Designing an antibody against a Selenomonas helix-turn-helix protein

The target is a putative YlxM/p13-like helix-turn-helix protein from Selenomonas.

Target sequence: MNQKSKDARSQLKRATRREFERLVYEAMLTPMQEHIIRLHIVKDVSVPIIAMRMALSETTVRNNLAAIYDKVAKI

Starting antibody Fv, with heavy and light chains each numbered sequentially: VH: EVQLVESGGGLVQPGGSLRLSCAASGFSSDDPVMHWVRQAPGQGLEWVAYIDTDNGFTSYADSVKGRFTISADTSKNTAYLQMNSLRAEDTAVYYCARIEYTNDPKDPRSGLAYWGQGTLVTVSS VL: DIQMTQSPSSLSASVGDRVTITCRASQSTDSRLAWYQQKPGKAPKLLIYSDSTLQSGVPSRFSGSRSGTDFTLTISSLQPEDFATYYCQQQGSYPPSLTFGQGTKVEIK

Predicted structure:
């Protein structure tokens, strides 16, 4: 994960609830991406568990997390 | 020590409504995922509905979409199945079931480890 | 949708026999297949999860395996208490759903 994506992840993790909701809204995430990021950042659910709960592969979850962080970094 | 107890089954006419409840109890951490699974007399198991209470996501079998609604009250550790426009083919024992949730990345358990004893719904004139 | 084809639909065996039940998925899946035992008038009981992992409290004579899209439940030495119907179950693709096989009734001769 590159530095811009690490910064975006850190920004999401440190956000207040209001700030998190703003970032998610402005990043224009797909519905699936929004569900992934809420589980991962807000609920602290790990990638393998997200994959199991959402009926996705772990690769799909990781790829979508990378895409989410790229979108947030472009705000 | 986790218990699941279904209630709300009974006899109802076609076109009628019933609301099933699934109360969970025990010392386990909260499990955000609940399923409803049904079994018609002499038949196999059929998945009905799913809810994930962490994100409010729901999904339904095609046979019940638009007629059934799953919901949950996390403060009561209870899930509900609102069944509307009931048909004879909805006659079944309805089970609620849960995974053994651990949030352990090395053991993502998807099997339904916990089941209630079921509640019978009979849809008949 | 992933469809599960379970075979046989029924079988008869003697105490001590090795029993094999198979499920075939219609497409490649993640390692999330489960096996259940159900006795008359009772709720299903989880035996195996994640294709081959034995649930706690289940006797070691039960085992699960996978080869491609073919899944096998094996009972190495059938016991009288193993008279039951067995179901496989796979997780569908997003959005979440479950798919059960049609069941295999195991009768003791």
């Amino acid at each position: 994960m590159n530095q811009k994506s690490k910064d975006a992840r850190s920004q999401l993790k440190r956000a207040t609830r209001r700030e998190f909701e703003r970032l998610v809204y402005e990043a224009m995430l797909t519905p699936m991406q929004e569900h992934i990021i809420r589980l991962h950042i807000v609920k602290d659910v790990s990638v393998p568990i997200i994959a199991m709960r959402m009926a996705l592969s772990e690769t799909t979850v990781r790829n979508n997390l990378a895409a989410i962080y790229d979108k947030v970094a472009k705000i | 020590e986790v218990q699941l107890v279904e209630s709300g089954g009974g006899l109802v006419q076609p076109g009628g409504s019933l609301r099933l409840s699934c109360a969970a109890s025990g010392f386990s951490s909260d499990d955000p995922v609940m399923h409803w699974v049904r079994q018609a007399p002499g038949q196999g198991l059929e998945w009905v509905a799913y809810i994930d209470t962490d994100n409010g996501f729901t999904s339904y079998a095609d046979s019940v979409k638009g007629r059934f609604t799953i919901s949950a009250d996390t403060s009561k550790n209870t899930a509900y199945l609102q069944m509307n426009s009931l048909r004879a083919e909805d006659t079944a024992v309805y089970y609620c079931a849960r995974i053994e949730y651990t949030n352990d990345p090395k053991d993502p358990r998807s099997g339904l480890a916990y089941w209630g004893q079921g509640t019978l719904v009979t849809v008949s004139s | 949708d992933i469809q599960m084809t379970q075979s046989p639909s029924s079988l008869s065996a003697s105490v001590g026999d090795r029993v094999t039940i198979t499920c075939r998925a219609s497409q490649s899946t993640d390692s999330r297949l489960a096996w259940y035992q159900q006795k008359p008038g009772k709720a299903p009981k989880l035996l195996i999860y994640s294709d081959s992992t034995l649930q706690s409290g289940v006797p070691s004579r039960f085992s699960g395996s996978r080869s491609g899209t073919d899944f096998t439940l094996t009972i190495s030495s059938l016991q009288p208490e193993d008279f039951a119907t067995y179901y496989c179950q796979q997780q569908g693709s997003y959005p979440p759903s479950l798919t059960f096989g049609q069941g295999t009734k195991v009768e003791i001769k």

All structures and outcomes here are model predictions, with no experiment behind them.

1. What happens with glutamate in place of heavy Asp54, glutamine in place of heavy Tyr101, aspartate in place of heavy Pro108 and tyrosine in place of light Asp30? Asp54 and Tyr101 hold target Arg53, Pro108 rests against target Pro48 and Met52, and Asp30 makes little contact. Result: The mutant is predicted to impair binding greatly and cannot be placed reliably. Putting a charge beside a nonpolar patch may contribute.

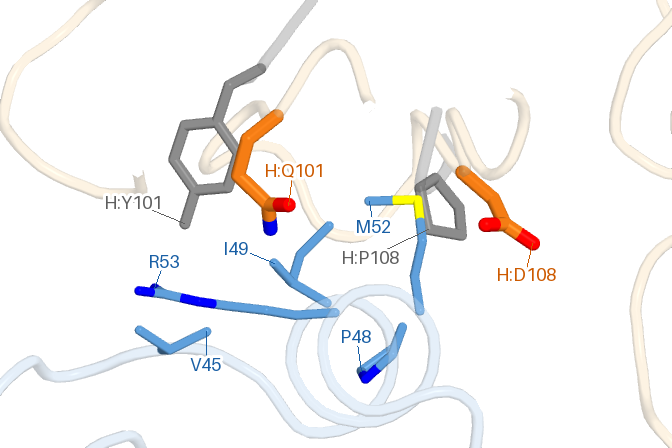
Glutamine in place of heavy Tyr101 and aspartate in place of heavy Pro108 (old gray, new orange), near target Pro48, Met52 and Arg53 (blue). Throughout, dashed lines are the polar contacts of just the one model drawn; the discussion ignores those that don't recur across predictions.

2. How do arginine in place of heavy Tyr50 and leucine in place of heavy Pro108 fare? Tyr50 hydrogen-bonds to the backbone of target Arg53, and Pro108 meets target Pro48 and Met52. Result: The pair is predicted to improve binding and becomes the template. Arg50 keeps the bond and adds target Met54, while Leu108 also reaches target Ile49. Fuller burial of nonpolar surface probably helps, though neither mutation is tested alone.

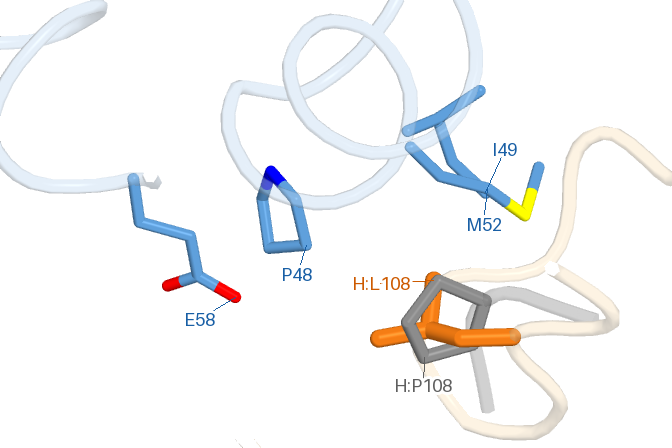
Leucine in place of heavy Pro108, near target Pro48, Ile49 and Met52.

3. What follows from four heavy-chain mutations: tyrosine in place of both Val33 and Arg50, glutamine in place of Asp54 and leucine in place of Pro105? Asp54 forms salt bridges with target Lys43 and Arg53, Arg50 contacts target Arg53 and Met54, and the others are peripheral. Result: This mutant is far inferior by the score, and its placement is uncertain. Losing the charge of Asp54 is a plausible cause.

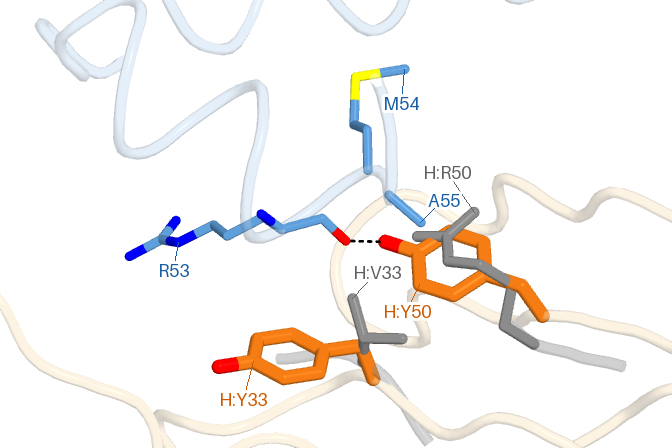
Tyrosine in place of heavy Arg50 and Val33, near target Arg53 and Met54.

4. What about glutamate in place of heavy Asp52 and tyrosine in place of heavy Leu108? Asp52 pairs with target Arg53, and Leu108 covers target Pro48, Ile49 and Met52. Result: The change is predicted to be deleterious. Glu52 keeps the salt bridge and bonds to target His35, but the antibody shifts, Tyr108 misses target Pro48, and heavy Asp54 loses its bridge to target Lys43. The larger side chains may fit less well.

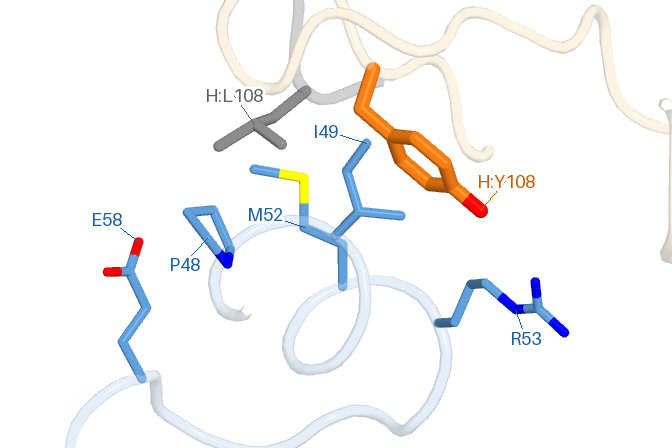
Tyrosine in place of heavy Leu108, near target Pro48, Ile49 and Met52.

5. What comes of asparagine in place of heavy Asp52, leucine in place of heavy Asp54, phenylalanine in place of heavy Leu108 and valine in place of light Pro96? Both aspartates pair with target Arg53, Leu108 covers the nonpolar patch, and Pro96 meets target Ala55 and Leu56. Result: Binding is predicted to be severely impaired, and no dependable arrangement emerges. Depriving target Arg53 of both acidic partners is probably costly.

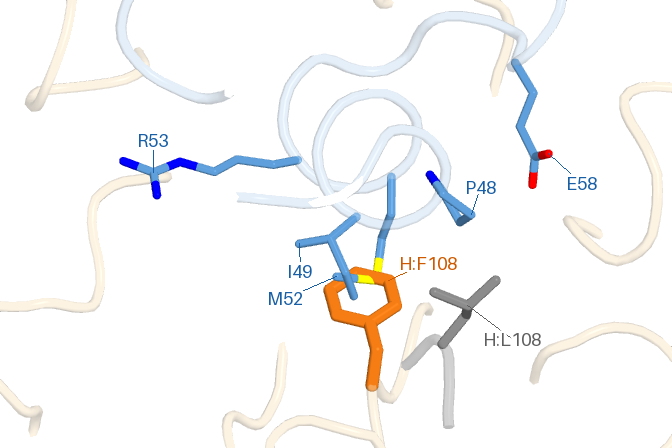
Phenylalanine in place of heavy Leu108, overlaid on the template's pose near target Pro48, Ile49 and Met52.

6. What is the effect of leucine in place of light Pro95 and asparagine in place of light Leu98? Both original residues only graze target Ala55. Result: The pair is predicted to be strongly deleterious, leaving the complex uncertain. Such faint contacts do not explain the loss.

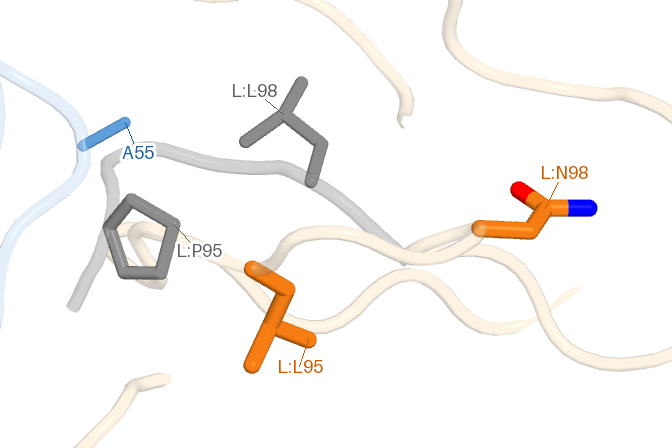
Leucine in place of light Pro95 and asparagine in place of light Leu98, overlaid on the template's pose near target Ala55.

7. How does the template respond to tyrosine in place of heavy Phe57, phenylalanine in place of heavy Tyr101, leucine in place of heavy Asp104 and aspartate in place of light Leu98? Phe57 lies against target Pro31, Met32, His35 and Met54, and Tyr101 against target Ile49, Met52 and Arg53. The others make little contact. Result: The mutant is far inferior by the score, with no trustworthy placement. The largely nonpolar site around Phe57 may disfavor a hydroxyl.

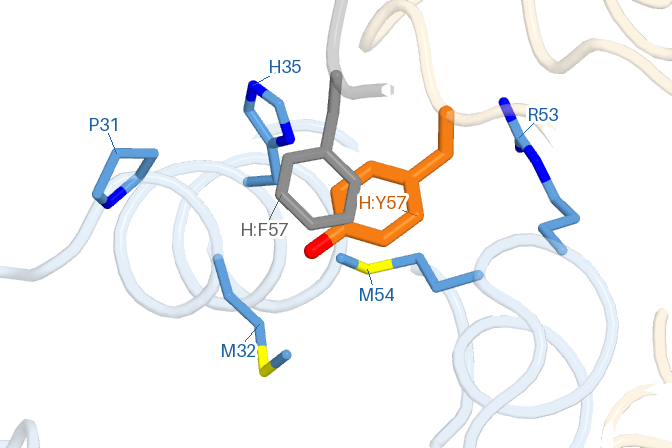
Tyrosine in place of heavy Phe57, near target Met32, His35 and Met54.

8. What do lysine in place of light Asp30 and methionine in place of light Pro96 do? Asp30 bonds to the backbone of target Glu58, close to its like charge, and Pro96 touches target Ala55 and Leu56. Result: They are predicted to impair binding sharply, and the binding mode is unresolved. Lysine should relieve the repulsion, so the lost bond or lost proline rigidity may matter more.

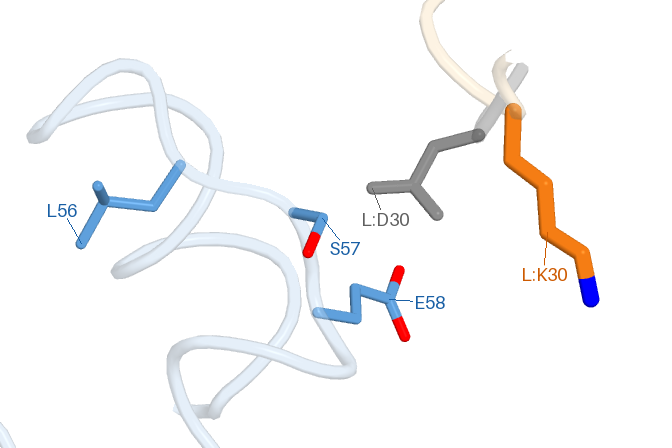
Lysine in place of light Asp30, near target Ser57 and Glu58.

9. What happens with glutamate in place of heavy Asp52, leucine in place of heavy Phe57, tryptophan in place of heavy Arg109 and phenylalanine in place of light Arg32? Asp52 pairs with target Arg53, Phe57 covers the site around target His35, and Arg109 skims target Met52. Arg32 contacts target Pro48, Met52 and Glu58. Result: The set is predicted to be highly deleterious. Without a reliable structure, the cause cannot be assigned.

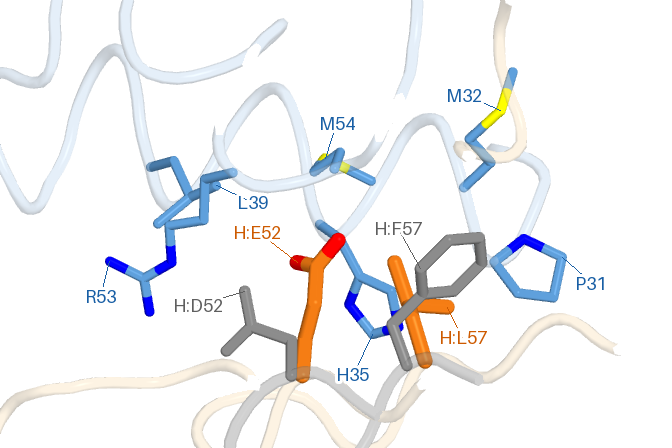
Glutamate in place of heavy Asp52 and leucine in place of heavy Phe57, overlaid on the template's pose near target His35 and Arg53.

10. What about tyrosine in place of heavy Asn55, arginine in place of heavy Asn103, histidine in place of light Gln91 and aspartate in place of light Ser93? Asn55 bonds to target His35, Gln91 to the backbone of target Ala51 and Leu56, and Ser93 to target Ser57 and Thr60. Asn103 is peripheral. Result: Superior by the score, this mutant becomes the template. Tyr55 spreads across target His35, Arg38, Leu39 and Lys43, and Arg103 bonds to the backbone of target Lys43 and Asp44. His91 meets target Ser57, and Asp93 keeps both partners. The greater reach of the two heavy-chain residues may explain the gain.

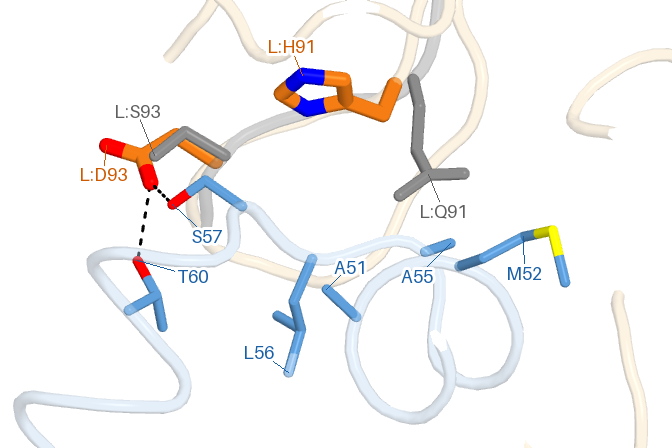
Aspartate in place of light Ser93 and histidine in place of light Gln91, near target Ser57 and Thr60.

11. How do tyrosine in place of light Arg32 and threonine in place of light Ser97 fare? Arg32 now bonds to the backbone of target Ala51 and Leu56, and Ser97 shares a backbone bond with target Ala55. Result: They are predicted to impair binding. Tyr32 makes no lasting contact, and Thr97 loses its bond. A ring probably cannot replace the multiple hydrogen-bond donors of arginine.

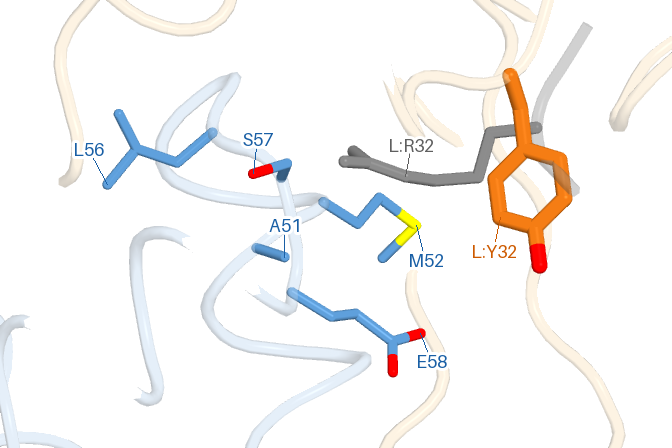
Tyrosine in place of light Arg32, near target Ala51, Met52 and Leu56.

12. What follows from serine in place of both heavy Thr102 and light Asp30, tyrosine in place of heavy Arg103 and tryptophan in place of light Pro96? Thr102 is peripheral, Arg103 and Asp30 bond to the target backbone, and Pro96 meets target Ala55 and Leu56. Result: The mutant is far inferior by the score. Tyr103, Ser30 and Trp96 all lack stable contacts, and these losses probably add up.

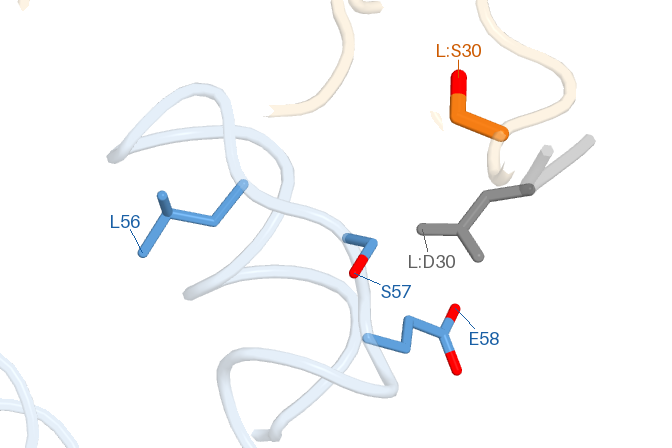
Serine in place of light Asp30, near target Ser57 and Glu58.

13. What do isoleucine in place of heavy Phe57 and serine in place of light Arg32 do? Phe57 covers target Met32, His35 and Met54, while Arg32 holds the target backbone. Result: The pair is predicted to be deleterious. Ile57 retains only target His35, and Ser32 disengages. Both seem too small to span the original contacts.

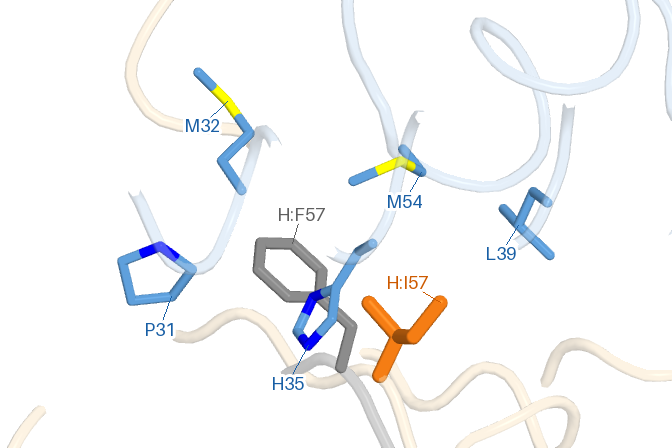
Isoleucine in place of heavy Phe57, near target Met32, His35 and Met54.

14. What comes of glutamine in place of heavy Asp54, valine in place of heavy Phe57, tyrosine in place of light Gly92 and methionine in place of light Pro96? Asp54 bridges target Lys43 and Arg53, and Phe57 spans target Met32, His35 and Met54. Gly92 shares a backbone bond with target Ser57, and Pro96 meets target Ala55 and Leu56. Result: Binding is predicted to be greatly impaired. Gln54 keeps just a hydrogen bond to target Arg53, Val57 loses both methionines, Tyr92 loses the backbone bond, and Met96 shifts toward target Met54. Weaker charge pairing and packing probably both contribute.

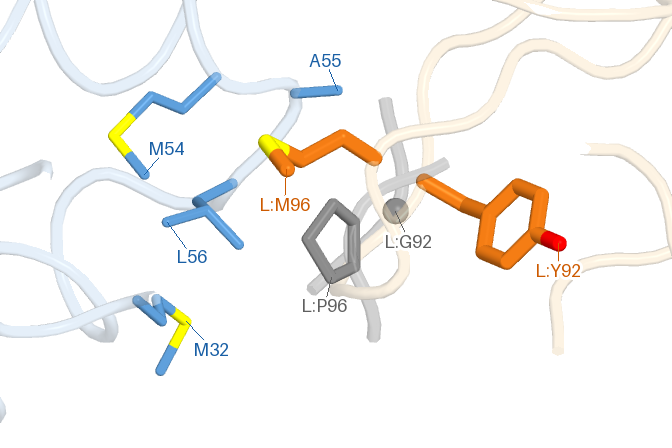
Methionine in place of light Pro96 and tyrosine in place of light Gly92, near target Met54, Ala55 and Leu56.

15. What is the effect of phenylalanine in place of heavy Asp54, asparagine in place of heavy Phe57, leucine in place of heavy Ile99 and threonine in place of light Asp93? Their target partners include Arg53, Met54, Met52 and Thr60, respectively. Result: The set is predicted to be strongly deleterious, with no credible placement. A nonpolar ring at a charged site and a polar amide at a greasy one are likely mismatches.

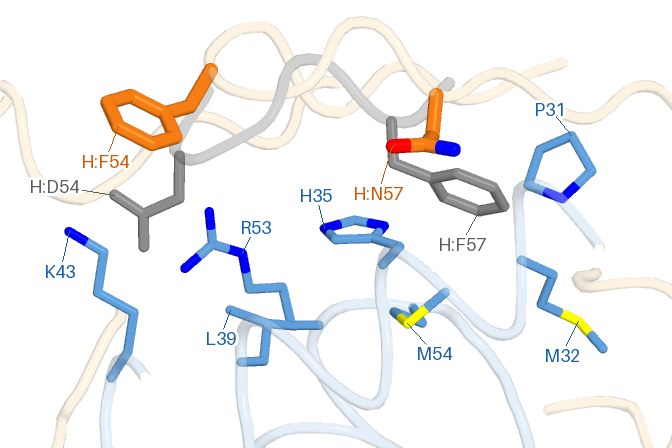
Asparagine in place of heavy Phe57 and phenylalanine in place of heavy Asp54, near target Lys43, Arg53 and Met54.

16. What happens with valine in place of heavy Tyr55, leucine in place of light Gly92, methionine in place of light Pro95 and tyrosine in place of light Ser97? Tyr55 covers target His35, Arg38, Leu39 and Lys43, Gly92 and Ser97 bond to the target backbone, and Pro95 is peripheral. Result: By the score, this mutant is far inferior. Val55 misses target Arg38, and both backbone bonds disappear, perhaps because bulkier residues distort the light-chain loop.

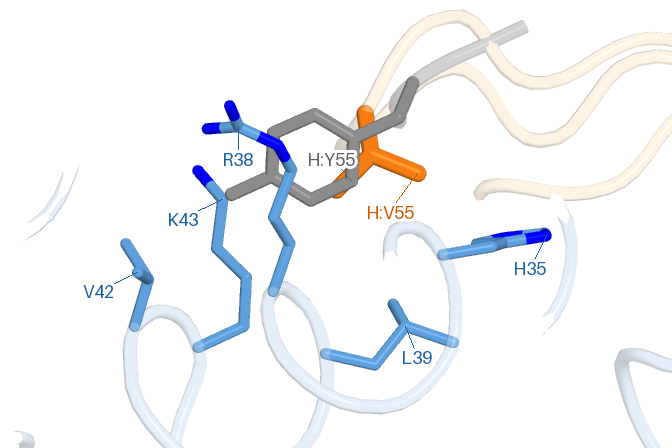
Valine in place of heavy Tyr55, near target His35, Arg38 and Lys43.

17. How does the template respond to threonine in place of heavy Ser28, tyrosine in place of heavy Arg50, glycine in place of light Tyr94 and arginine in place of light Pro95? Arg50 contacts target Arg53 and Met54, Tyr94 meets target Met32, and the others make little or no contact. Result: The mutations are predicted to be beneficial and enter the template. The new residues at most brush the target. Elsewhere, heavy Asp52 gains a bond to target His35 and heavy Leu108 regains target Pro48, while light Asp93 loses bonds. The contacts offer no clear explanation, so the benefit may be indirect.

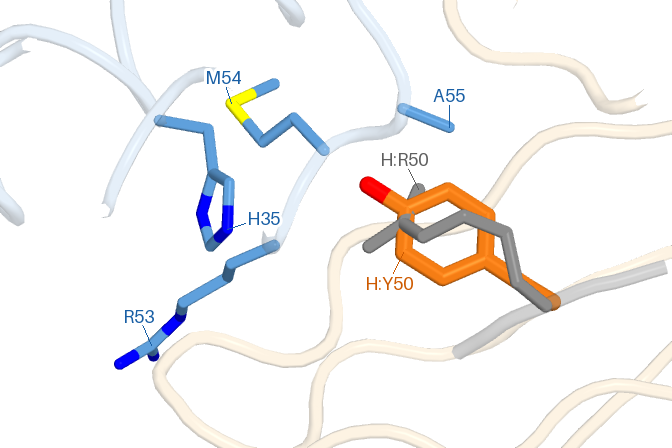
Tyrosine in place of heavy Arg50, near target Arg53 and Met54.

18. What about phenylalanine in place of heavy Tyr55, asparagine in place of heavy Arg103, valine in place of light Leu33 and aspartate in place of light Gly94? Tyr55 lies on target His35, Arg38 and Lys43, Arg103 bonds to the target backbone, and the others make little or no contact. Result: The set is predicted to be about neutral, so the template stays. Phe55 adds target Leu39 and Val42, while Asn103 loses the backbone bonds. These effects may cancel.

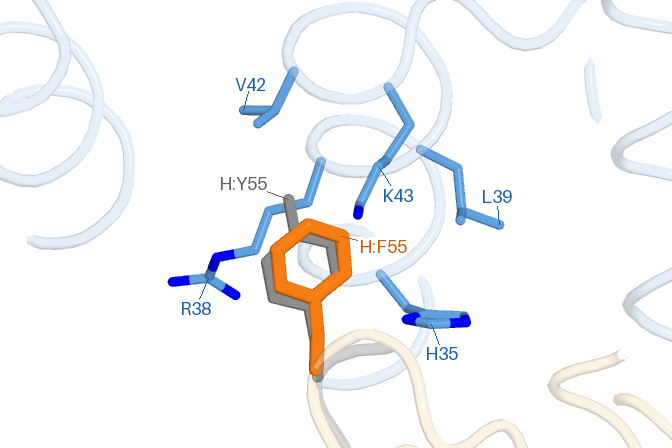
Phenylalanine in place of heavy Tyr55, near target His35, Leu39 and Val42.

The best design is mutant 17, which also builds on mutants 2 and 10 and is far superior to the start by the score: VH: EVQLVESGGGLVQPGGSLRLSCAASGFTSDDPVMHWVRQAPGQGLEWVAYIDTDYGFTSYADSVKGRFTISADTSKNTAYLQMNSLRAEDTAVYYCARIEYTRDPKDLRSGLAYWGQGTLVTVSS VL: DIQMTQSPSSLSASVGDRVTITCRASQSTDSRLAWYQQKPGKAPKLLIYSDSTLQSGVPSRFSGSRSGTDFTLTISSLQPEDFATYYCQQHGDGRPSLTFGQGTKVEIK

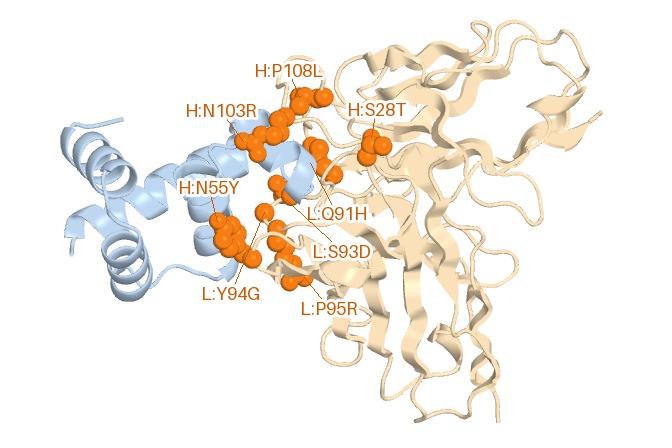
The final complex, with the target pale blue, the antibody pale orange and side chains that differ from the start as orange spheres.

The predictions favor short acidic side chains at heavy 52 and 54, facing target Arg53 and Lys43. They favor aromatic rings at heavy 55 and 57 around target His35, with phenylalanine at 57. Heavy Leu108, Ile99 and Tyr101 cover the nonpolar patch of target Pro48, Ile49 and Met52. Long hydrogen-bond donors reach the target backbone from light Arg32 and heavy Arg103, although the latter appears more replaceable. Compact light Gly92 and Pro96 suit the target loop around Ala55 and Leu56.

The predictions argue against neutralizing the two heavy-chain aspartates, shrinking heavy Phe57, putting an aromatic ring or an acid at heavy 108, replacing light Arg32, or adding bulk at light 92 and 96. Every mutant combines mutations, so each single-position preference remains an inference.